Interviewer: The starting design is a 70-residue minibinder against a small auxin up regulated protein from Liquidambar formosana, possibly just one domain of it.

Target: MTKKAGIHEKLAPSGFIPIYVGEESRRYVVPVACLSCTMFQALLNQFREEIQASTAGPIKLPCSPQMLEWVLKSCQG

Starting design: NARLRALKSKLKKVKNKFKIKKKERRELVEEEGSENTRTARQMKRVLKILERIIEELEEEIKELEEELAN

Predicted starting complex, target first:
Amino acid sequence: MTKKAGIHEKLAPSGFIPIYVGEESRRYVVPVACLSCTMFQALLNQFREEIQASTAGPIKLPCSPQMLEWVLKSCQG
Amino acid sequence: NARLRALKSKLKKVKNKFKIKKKERRELVEEEGSENTRTARQMKRVLKILERIIEELEEEIKELEEELAN
């Protein structure tokens, strides 16, 4: 079901959120269920101050894509 | 006791994750030849947080077991 023909920012499917990492802001689409994952919460807590500084936009983490993928493997399998 | 079972189940899951992720970090360090890369240091900090969570769960379980025994 497509809505908002015209100007589209990067939408994530229902039940997912976008996360951007690293200096190039590489985009990952992550299931919302991962927010309750202990490993992911530990990662977010490490960067809590950076996340609060960008409260108006999507989650941006100053970690490498490799680091995010390492964390997500324990959340998604 | 439902509360005790829930805590033990969570502890088992977190301990298993910790074991796997610690091994994965060790493999990365061996591949890169340094424990001091940014990624290796960030992984270590996440592992320390997991270790703290495990310790808190173990303490909570121990306290609850003592309550139930007395």

How does it sit?

Designer: Two helices meet the target. From helix 1, Lys17 touches the target's Ser74, while Lys21 and Glu24 hydrogen-bond to its Trp70. From helix 2, Met43, Val46, Leu47, Ile49 and Leu50 cover a largely nonpolar patch formed by the target's Thr38, Met39, Ala42, Met67 and Trp70. These structures and all binding outcomes are computed rather than measured, and may be mistaken. The starting design is our first reference.

Interviewer: Would ordering Leu50→Trp give me a better binder?

Designer: No, a worse one is predicted. Leu50 rests against the target's Thr38 and Met39, and with tryptophan there is no reliable pose. The large ring may not fit.

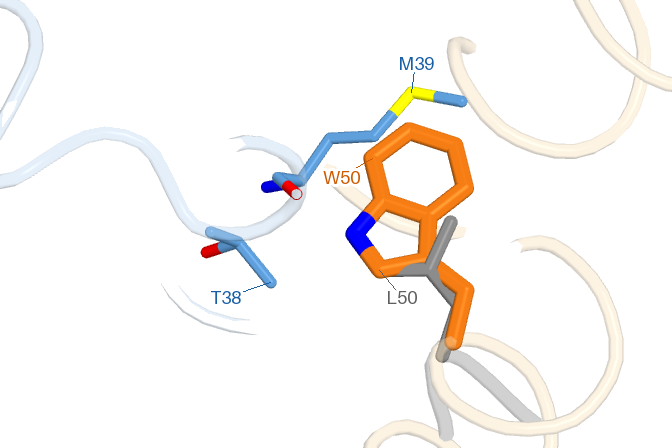
Leu50→Trp beside the target's Thr38 and Met39, with the old side chain gray, the new one orange and target residues blue. In every panel, a dashed line is a polar contact in that particular model; a bond that most other predictions lack is treated as absent in the text.

Interviewer: What happens to binding with Met43→Val?

Designer: It is predicted to weaken. Met43 lies against the target's Met67 and Trp70, whereas the variant has no dependable placement. Valine is short, branched and less suited to helices, any of which could matter.

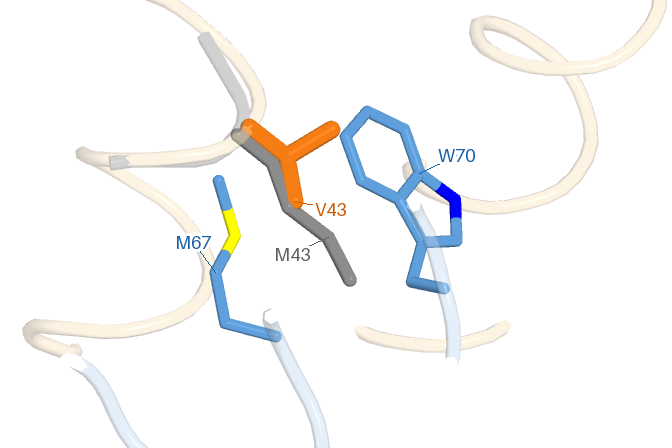
Met43→Val laid onto the reference pose, near the target's Met67 and Trp70.

Interviewer: What is the expected outcome of Lys21→Gln?

Designer: Probably diminished binding. Lys21 touches the target's Met39, Trp70 and Ser74 and hydrogen-bonds to the Trp70 backbone. Glutamine leaves the docking uncertain, perhaps because it lacks lysine's reach and charge.

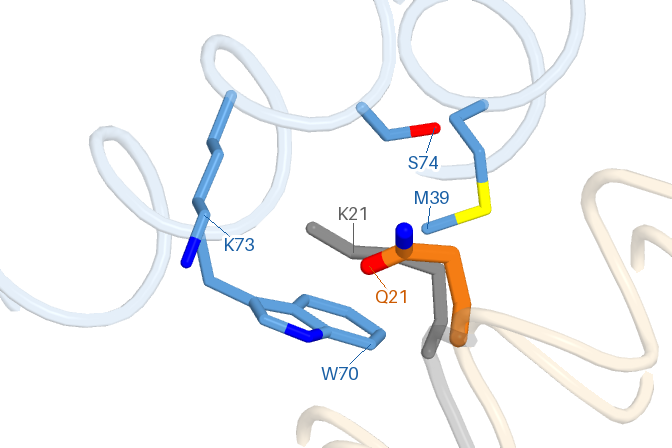
Lys21→Gln with the target's Met39, Trp70, Lys73 and Ser74.

Interviewer: Should Gln42→Met be avoided?

Designer: Yes, predicted binding drops. Gln42, on helix 2, sits against the target's Phe47, Cys63 and Met67. Methionine might seem suited to such neighbors, yet no convincing pose emerges. A polar tip may be needed beside the target's loop.

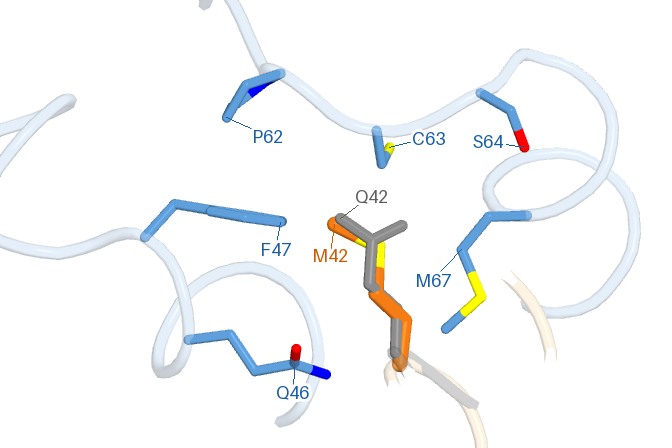
Gln42→Met near the target's Phe47, Cys63, Ser64 and Met67.

Interviewer: What would you expect Ile49→Val to do, if anything?

Designer: Strengthen predicted binding greatly. Both side chains touch the target's Ala42, and the binder's Gln42 gains a backbone hydrogen bond to the target's Gln46. A smaller residue may let helix 2 settle better, though the contacts hardly explain so large a gain. This variant becomes the reference.

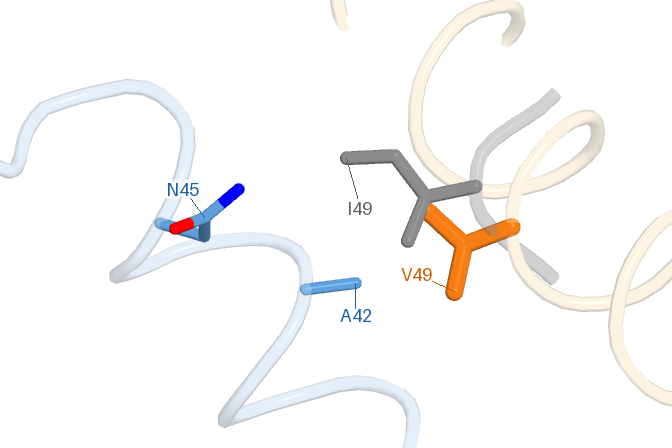
Ile49→Val beside the target's Ala42 and Asn45.

Interviewer: Would Val46→Tyr together with Val49→Ala give me a better binder than I have now?

Designer: Yes, the prediction is a better binder. Val46 touches the target's Met39, Ala42 and Trp70. Tyrosine keeps the latter two, reaches Leu43, Met67 and Val71, and hydrogen-bonds to the Met39 backbone. Position 49 shifts from the target's Ala42 to its Gln46. The hydrogen bond to the target's Ser64 passes from the binder's Thr39 to Gln42, which loses its backbone bond to Gln46.

An aromatic ring with a hydroxyl plausibly suits a greasy hollow containing a backbone partner, but the two replacements' effects cannot be separated. Both enter the reference.

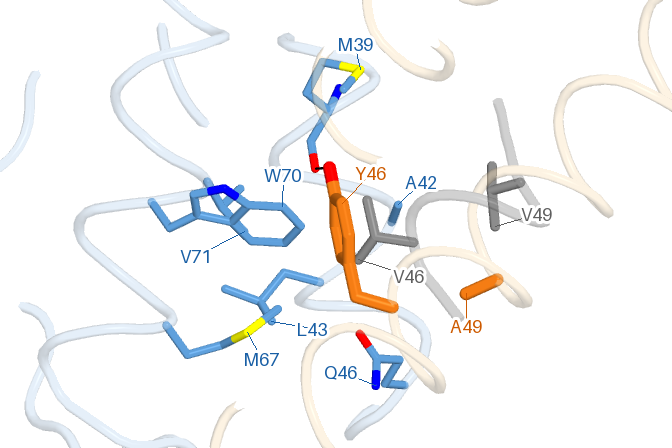
Val46→Tyr and Val49→Ala among the target's Met39, Ala42, Leu43, Gln46, Met67, Trp70 and Val71.

Interviewer: What happens if we go with Ile53→Leu?

Designer: Predicted binding is roughly unchanged. Ile53, farther along helix 2, contacts the target's Ala42, while leucine only grazes Thr38. The binder's Leu50 loses Ala42, but Tyr46 gains packing on Met39, so the shifts may cancel. Isoleucine stays.

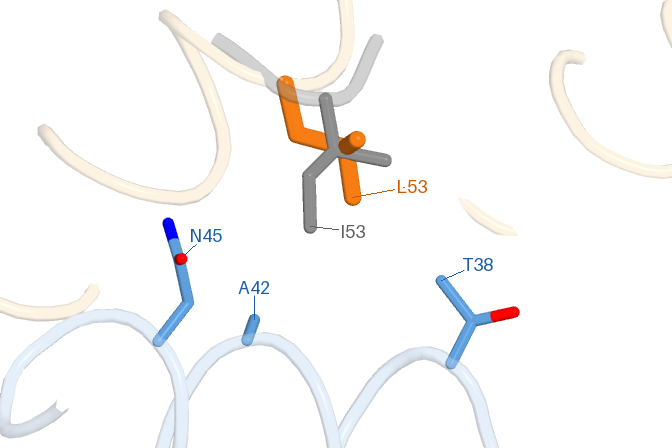
Ile53→Leu near the target's Thr38, Ala42 and Asn45.

Interviewer: What outcome do you expect from Lys21→Ser?

Designer: Probably weaker binding. Serine still touches the target's Trp70 but loses the hydrogen bond to its backbone, and extra packing by the binder's Lys17 and Tyr46 does not compensate. Together with the glutamine result, this suggests that lysine's long, charged side chain matters.

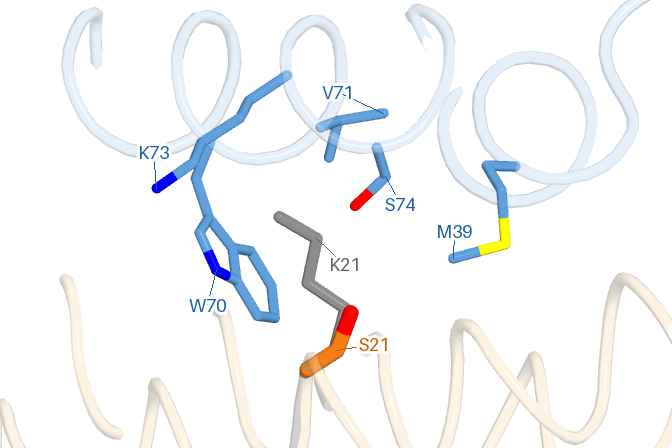
Lys21→Ser with the target's Met39, Trp70, Val71, Lys73 and Ser74.

Interviewer: Should I avoid Leu50→Ser?

Designer: Yes, binding is expected to fall. Leu50 now covers the target's Met39 and Ala42. Serine makes no lasting contact, although the binder's Phe18 picks up Met39. Since tryptophan also fares worse, the position seems to need a medium-sized hydrophobic residue.

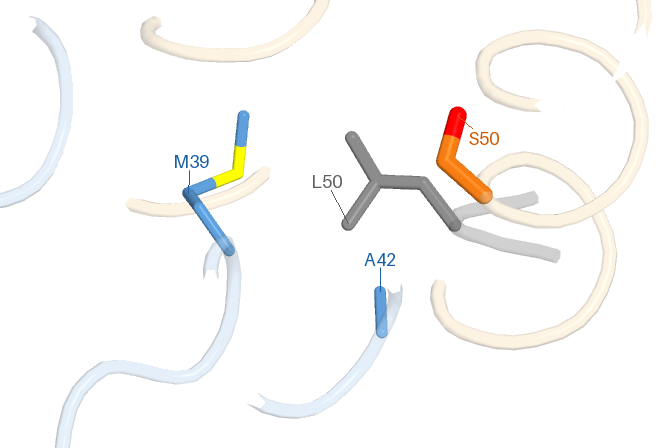
Leu50→Ser beside the target's Met39 and Ala42.

Interviewer: What would Lys10→Arg with Met43→Phe do to binding strength?

Designer: Probably nothing. On helix 1, Lys10 leans on the target's Thr38, while arginine hydrogen-bonds to Thr38 and Gln41. Phenylalanine keeps methionine's contact with Trp70 and adds Met67, which the binder's Gln42 loses. The new contacts bring no net predicted benefit, so neither replacement is kept.

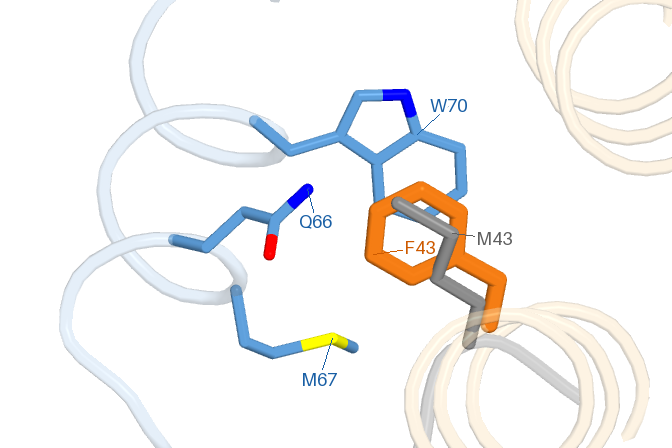
Met43→Phe near the target's Gln66, Met67 and Trp70.

Interviewer: Would ordering Glu24→Gln get me a better binder?

Designer: No, an equivalent one is predicted. Both residues lie against the target's Trp70 and hydrogen-bond to it. An amide can accept a hydrogen bond much as a carboxylate does, so the charge seems dispensable. Glutamate remains.

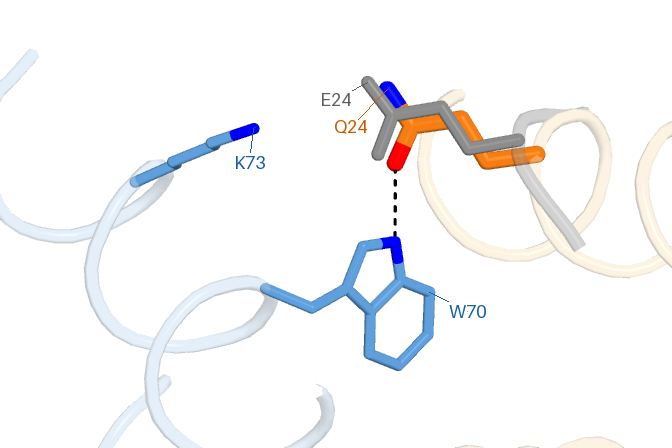
Glu24→Gln beside the target's Trp70 and Lys73.

Interviewer: What happens to binding with Lys10→Leu?

Designer: It gets much weaker in the prediction, and the binder has no trustworthy pose. Lysine's contact with the target's Thr38 seems too modest to explain that. Since the arginine-containing variant holds up, this position may favor a long, charged side chain.

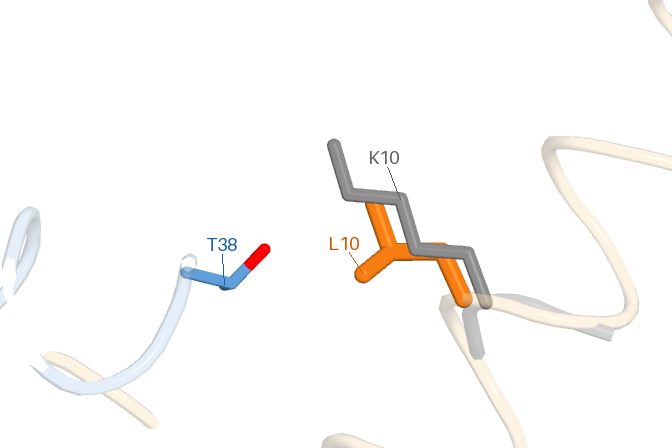
Lys10→Leu laid onto the reference pose, near the target's Thr38.

Interviewer: What is the expected outcome of Gln42→Glu?

Designer: Probably improved binding. Glutamate keeps glutamine's hydrogen bonds to the side chain and backbone of the target's Ser64, along with its Met67 contact, and gives up Cys63. A charged acceptor may make those bonds stronger, and methionine could form neither well. Glu42 joins the reference.

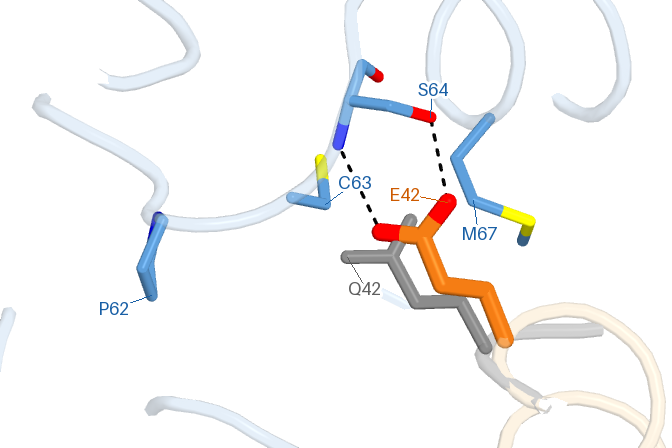
Gln42→Glu with the target's Pro62, Cys63, Ser64 and Met67.

Interviewer: Should Phe18→Ala with Arg38→Gln be avoided?

Designer: Not necessarily, as the pair is predicted to be neutral. Phe18, on helix 1, has no stable target contact, and alanine only brushes Met39. Arg38, on helix 2, skims the target's Pro62, Cys63 and Ser64, while glutamine skims just Ser64. Both positions look peripheral, and the reference stands.

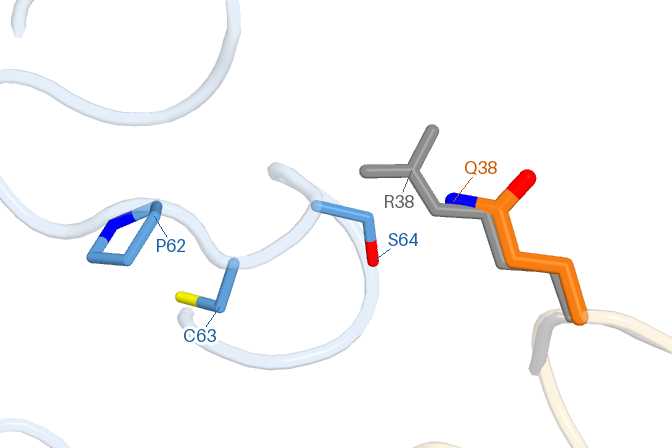
Arg38→Gln near the target's Pro62, Cys63 and Ser64.

Interviewer: What would you expect from Val14→Ala?

Designer: Probably no change in binding. Val14, on helix 1, presses on the target's Thr38, which alanine scarcely reaches. The binder's Lys10 and Ile53 also lose Thr38, and its Thr39 loses a hydrogen bond to Gln66. New packing on the target's Met39, Gln41 and Ala42 may offset this. Valine stays.

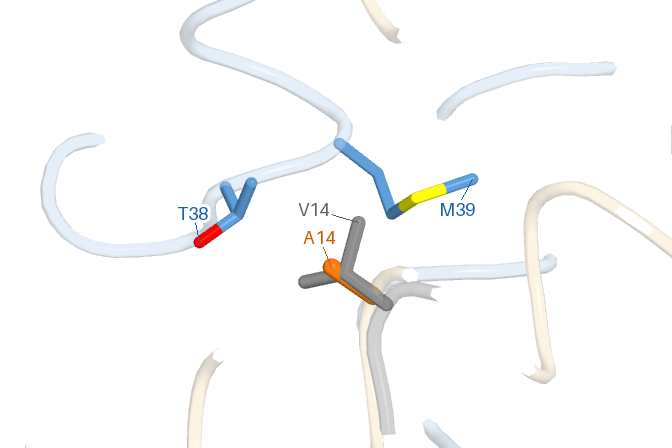
Val14→Ala beside the target's Thr38 and Met39.

Interviewer: Would Met43→Gln give me a better binder?

Designer: No, it is modelled as equivalent and is not adopted. Glutamine lies against the target's Trp70 just as methionine does, suggesting that length matters more than greasiness. The binder's Thr39 loses its bond to Gln66 and Ile53 its contact with Thr38, at no apparent cost.

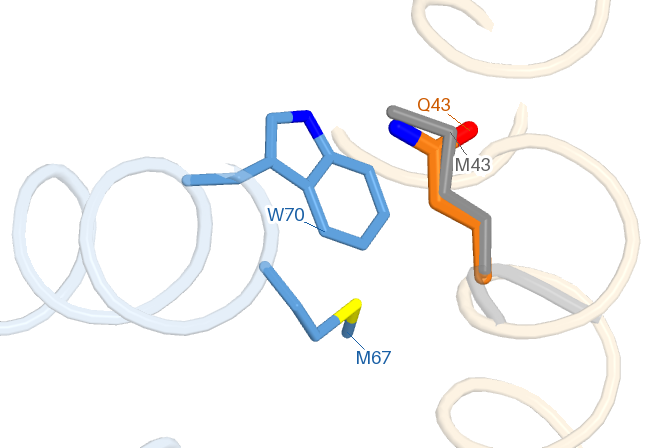
Met43→Gln near the target's Met67 and Trp70.

Interviewer: What happens with Lys12→Arg?

Designer: Nothing really, according to the prediction. Neither residue makes steady contact with the target from this spot on helix 1, and the charge is preserved. The hydrogen bond from the binder's Thr39 to Gln66 again disappears. Lysine stays.

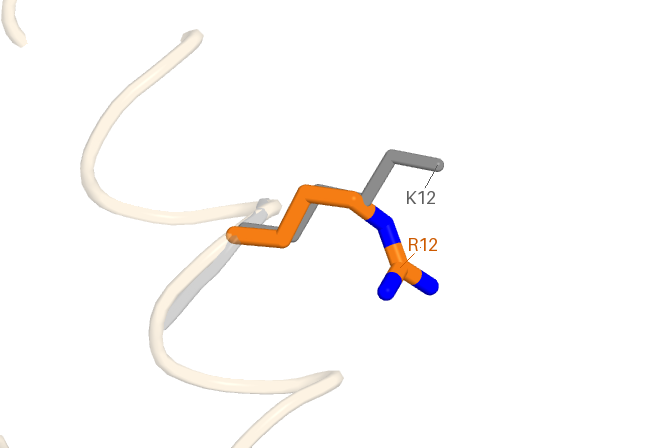
Lys12→Arg, with no target residue close enough to be drawn.

Interviewer: What is the expected outcome of Met43→Tyr?

Designer: Probably unchanged binding, so methionine remains. Tyrosine keeps the target's Trp70 and adds Met67. The binder's Tyr46 gains Gln46 and Leu47 gains Trp70, while Ile53 loses Thr38. The position seems to accept various longer side chains without rewarding them, although valine's drop comes from the starting design, so that comparison is imperfect.

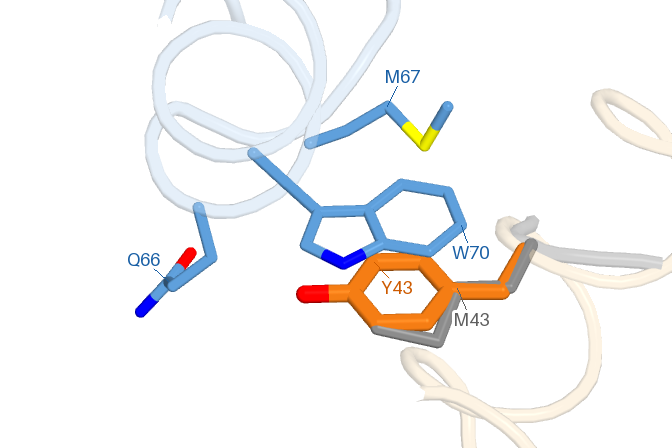
Met43→Tyr near the target's Gln66, Met67 and Trp70.

Interviewer: Which design comes out best overall?

Designer: The one carrying Gln42→Glu, Val46→Tyr and Ile49→Ala, the last by way of valine. It is predicted to bind far better than the start, and its interface is modelled with confidence.

Final design: NARLRALKSKLKKVKNKFKIKKKERRELVEEEGSENTRTAREMKRYLKALERIIEELEEEIKELEEELAN

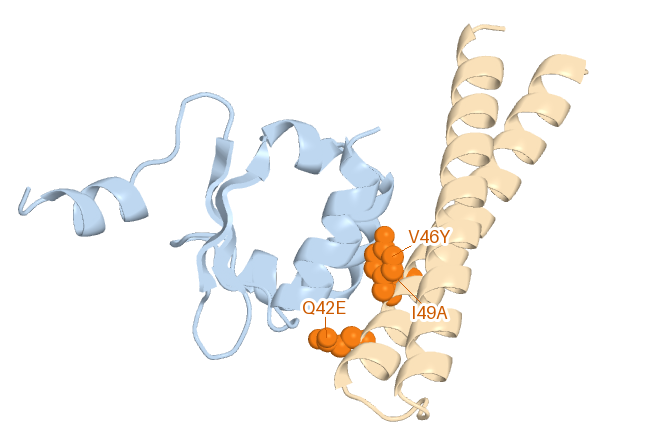
The final complex, with the target pale blue, the binder pale orange and side chains that differ from the start as orange spheres.

Interviewer: So what does this target want from a binder?

Designer: On helix 2, the predictions favor Tyr46 lying among the target's Ala42, Leu43, Met67, Trp70 and Val71 and bonding to the Met39 backbone, paired with a small residue at 49. They favor glutamate at 42 to accept hydrogen bonds from the target's Ser64, and a medium hydrophobic residue such as Leu50 over Met39 and Ala42. Position 43 needs enough length to meet Trp70, but can be polar or aromatic.

On helix 1, they favor Lys21 reaching the Trp70 backbone, a hydrogen-bonding residue at 24, and a long, positively charged one at 10 near Thr38. The binder's positions 12, 14, 18, 38 and 53 tolerate the replacements tried.

The predictions argue against leucine at 10, glutamine or serine at 21, methionine at 42, valine at 43, and tryptophan or serine at 50. Extra contacts alone do not reliably improve predicted binding.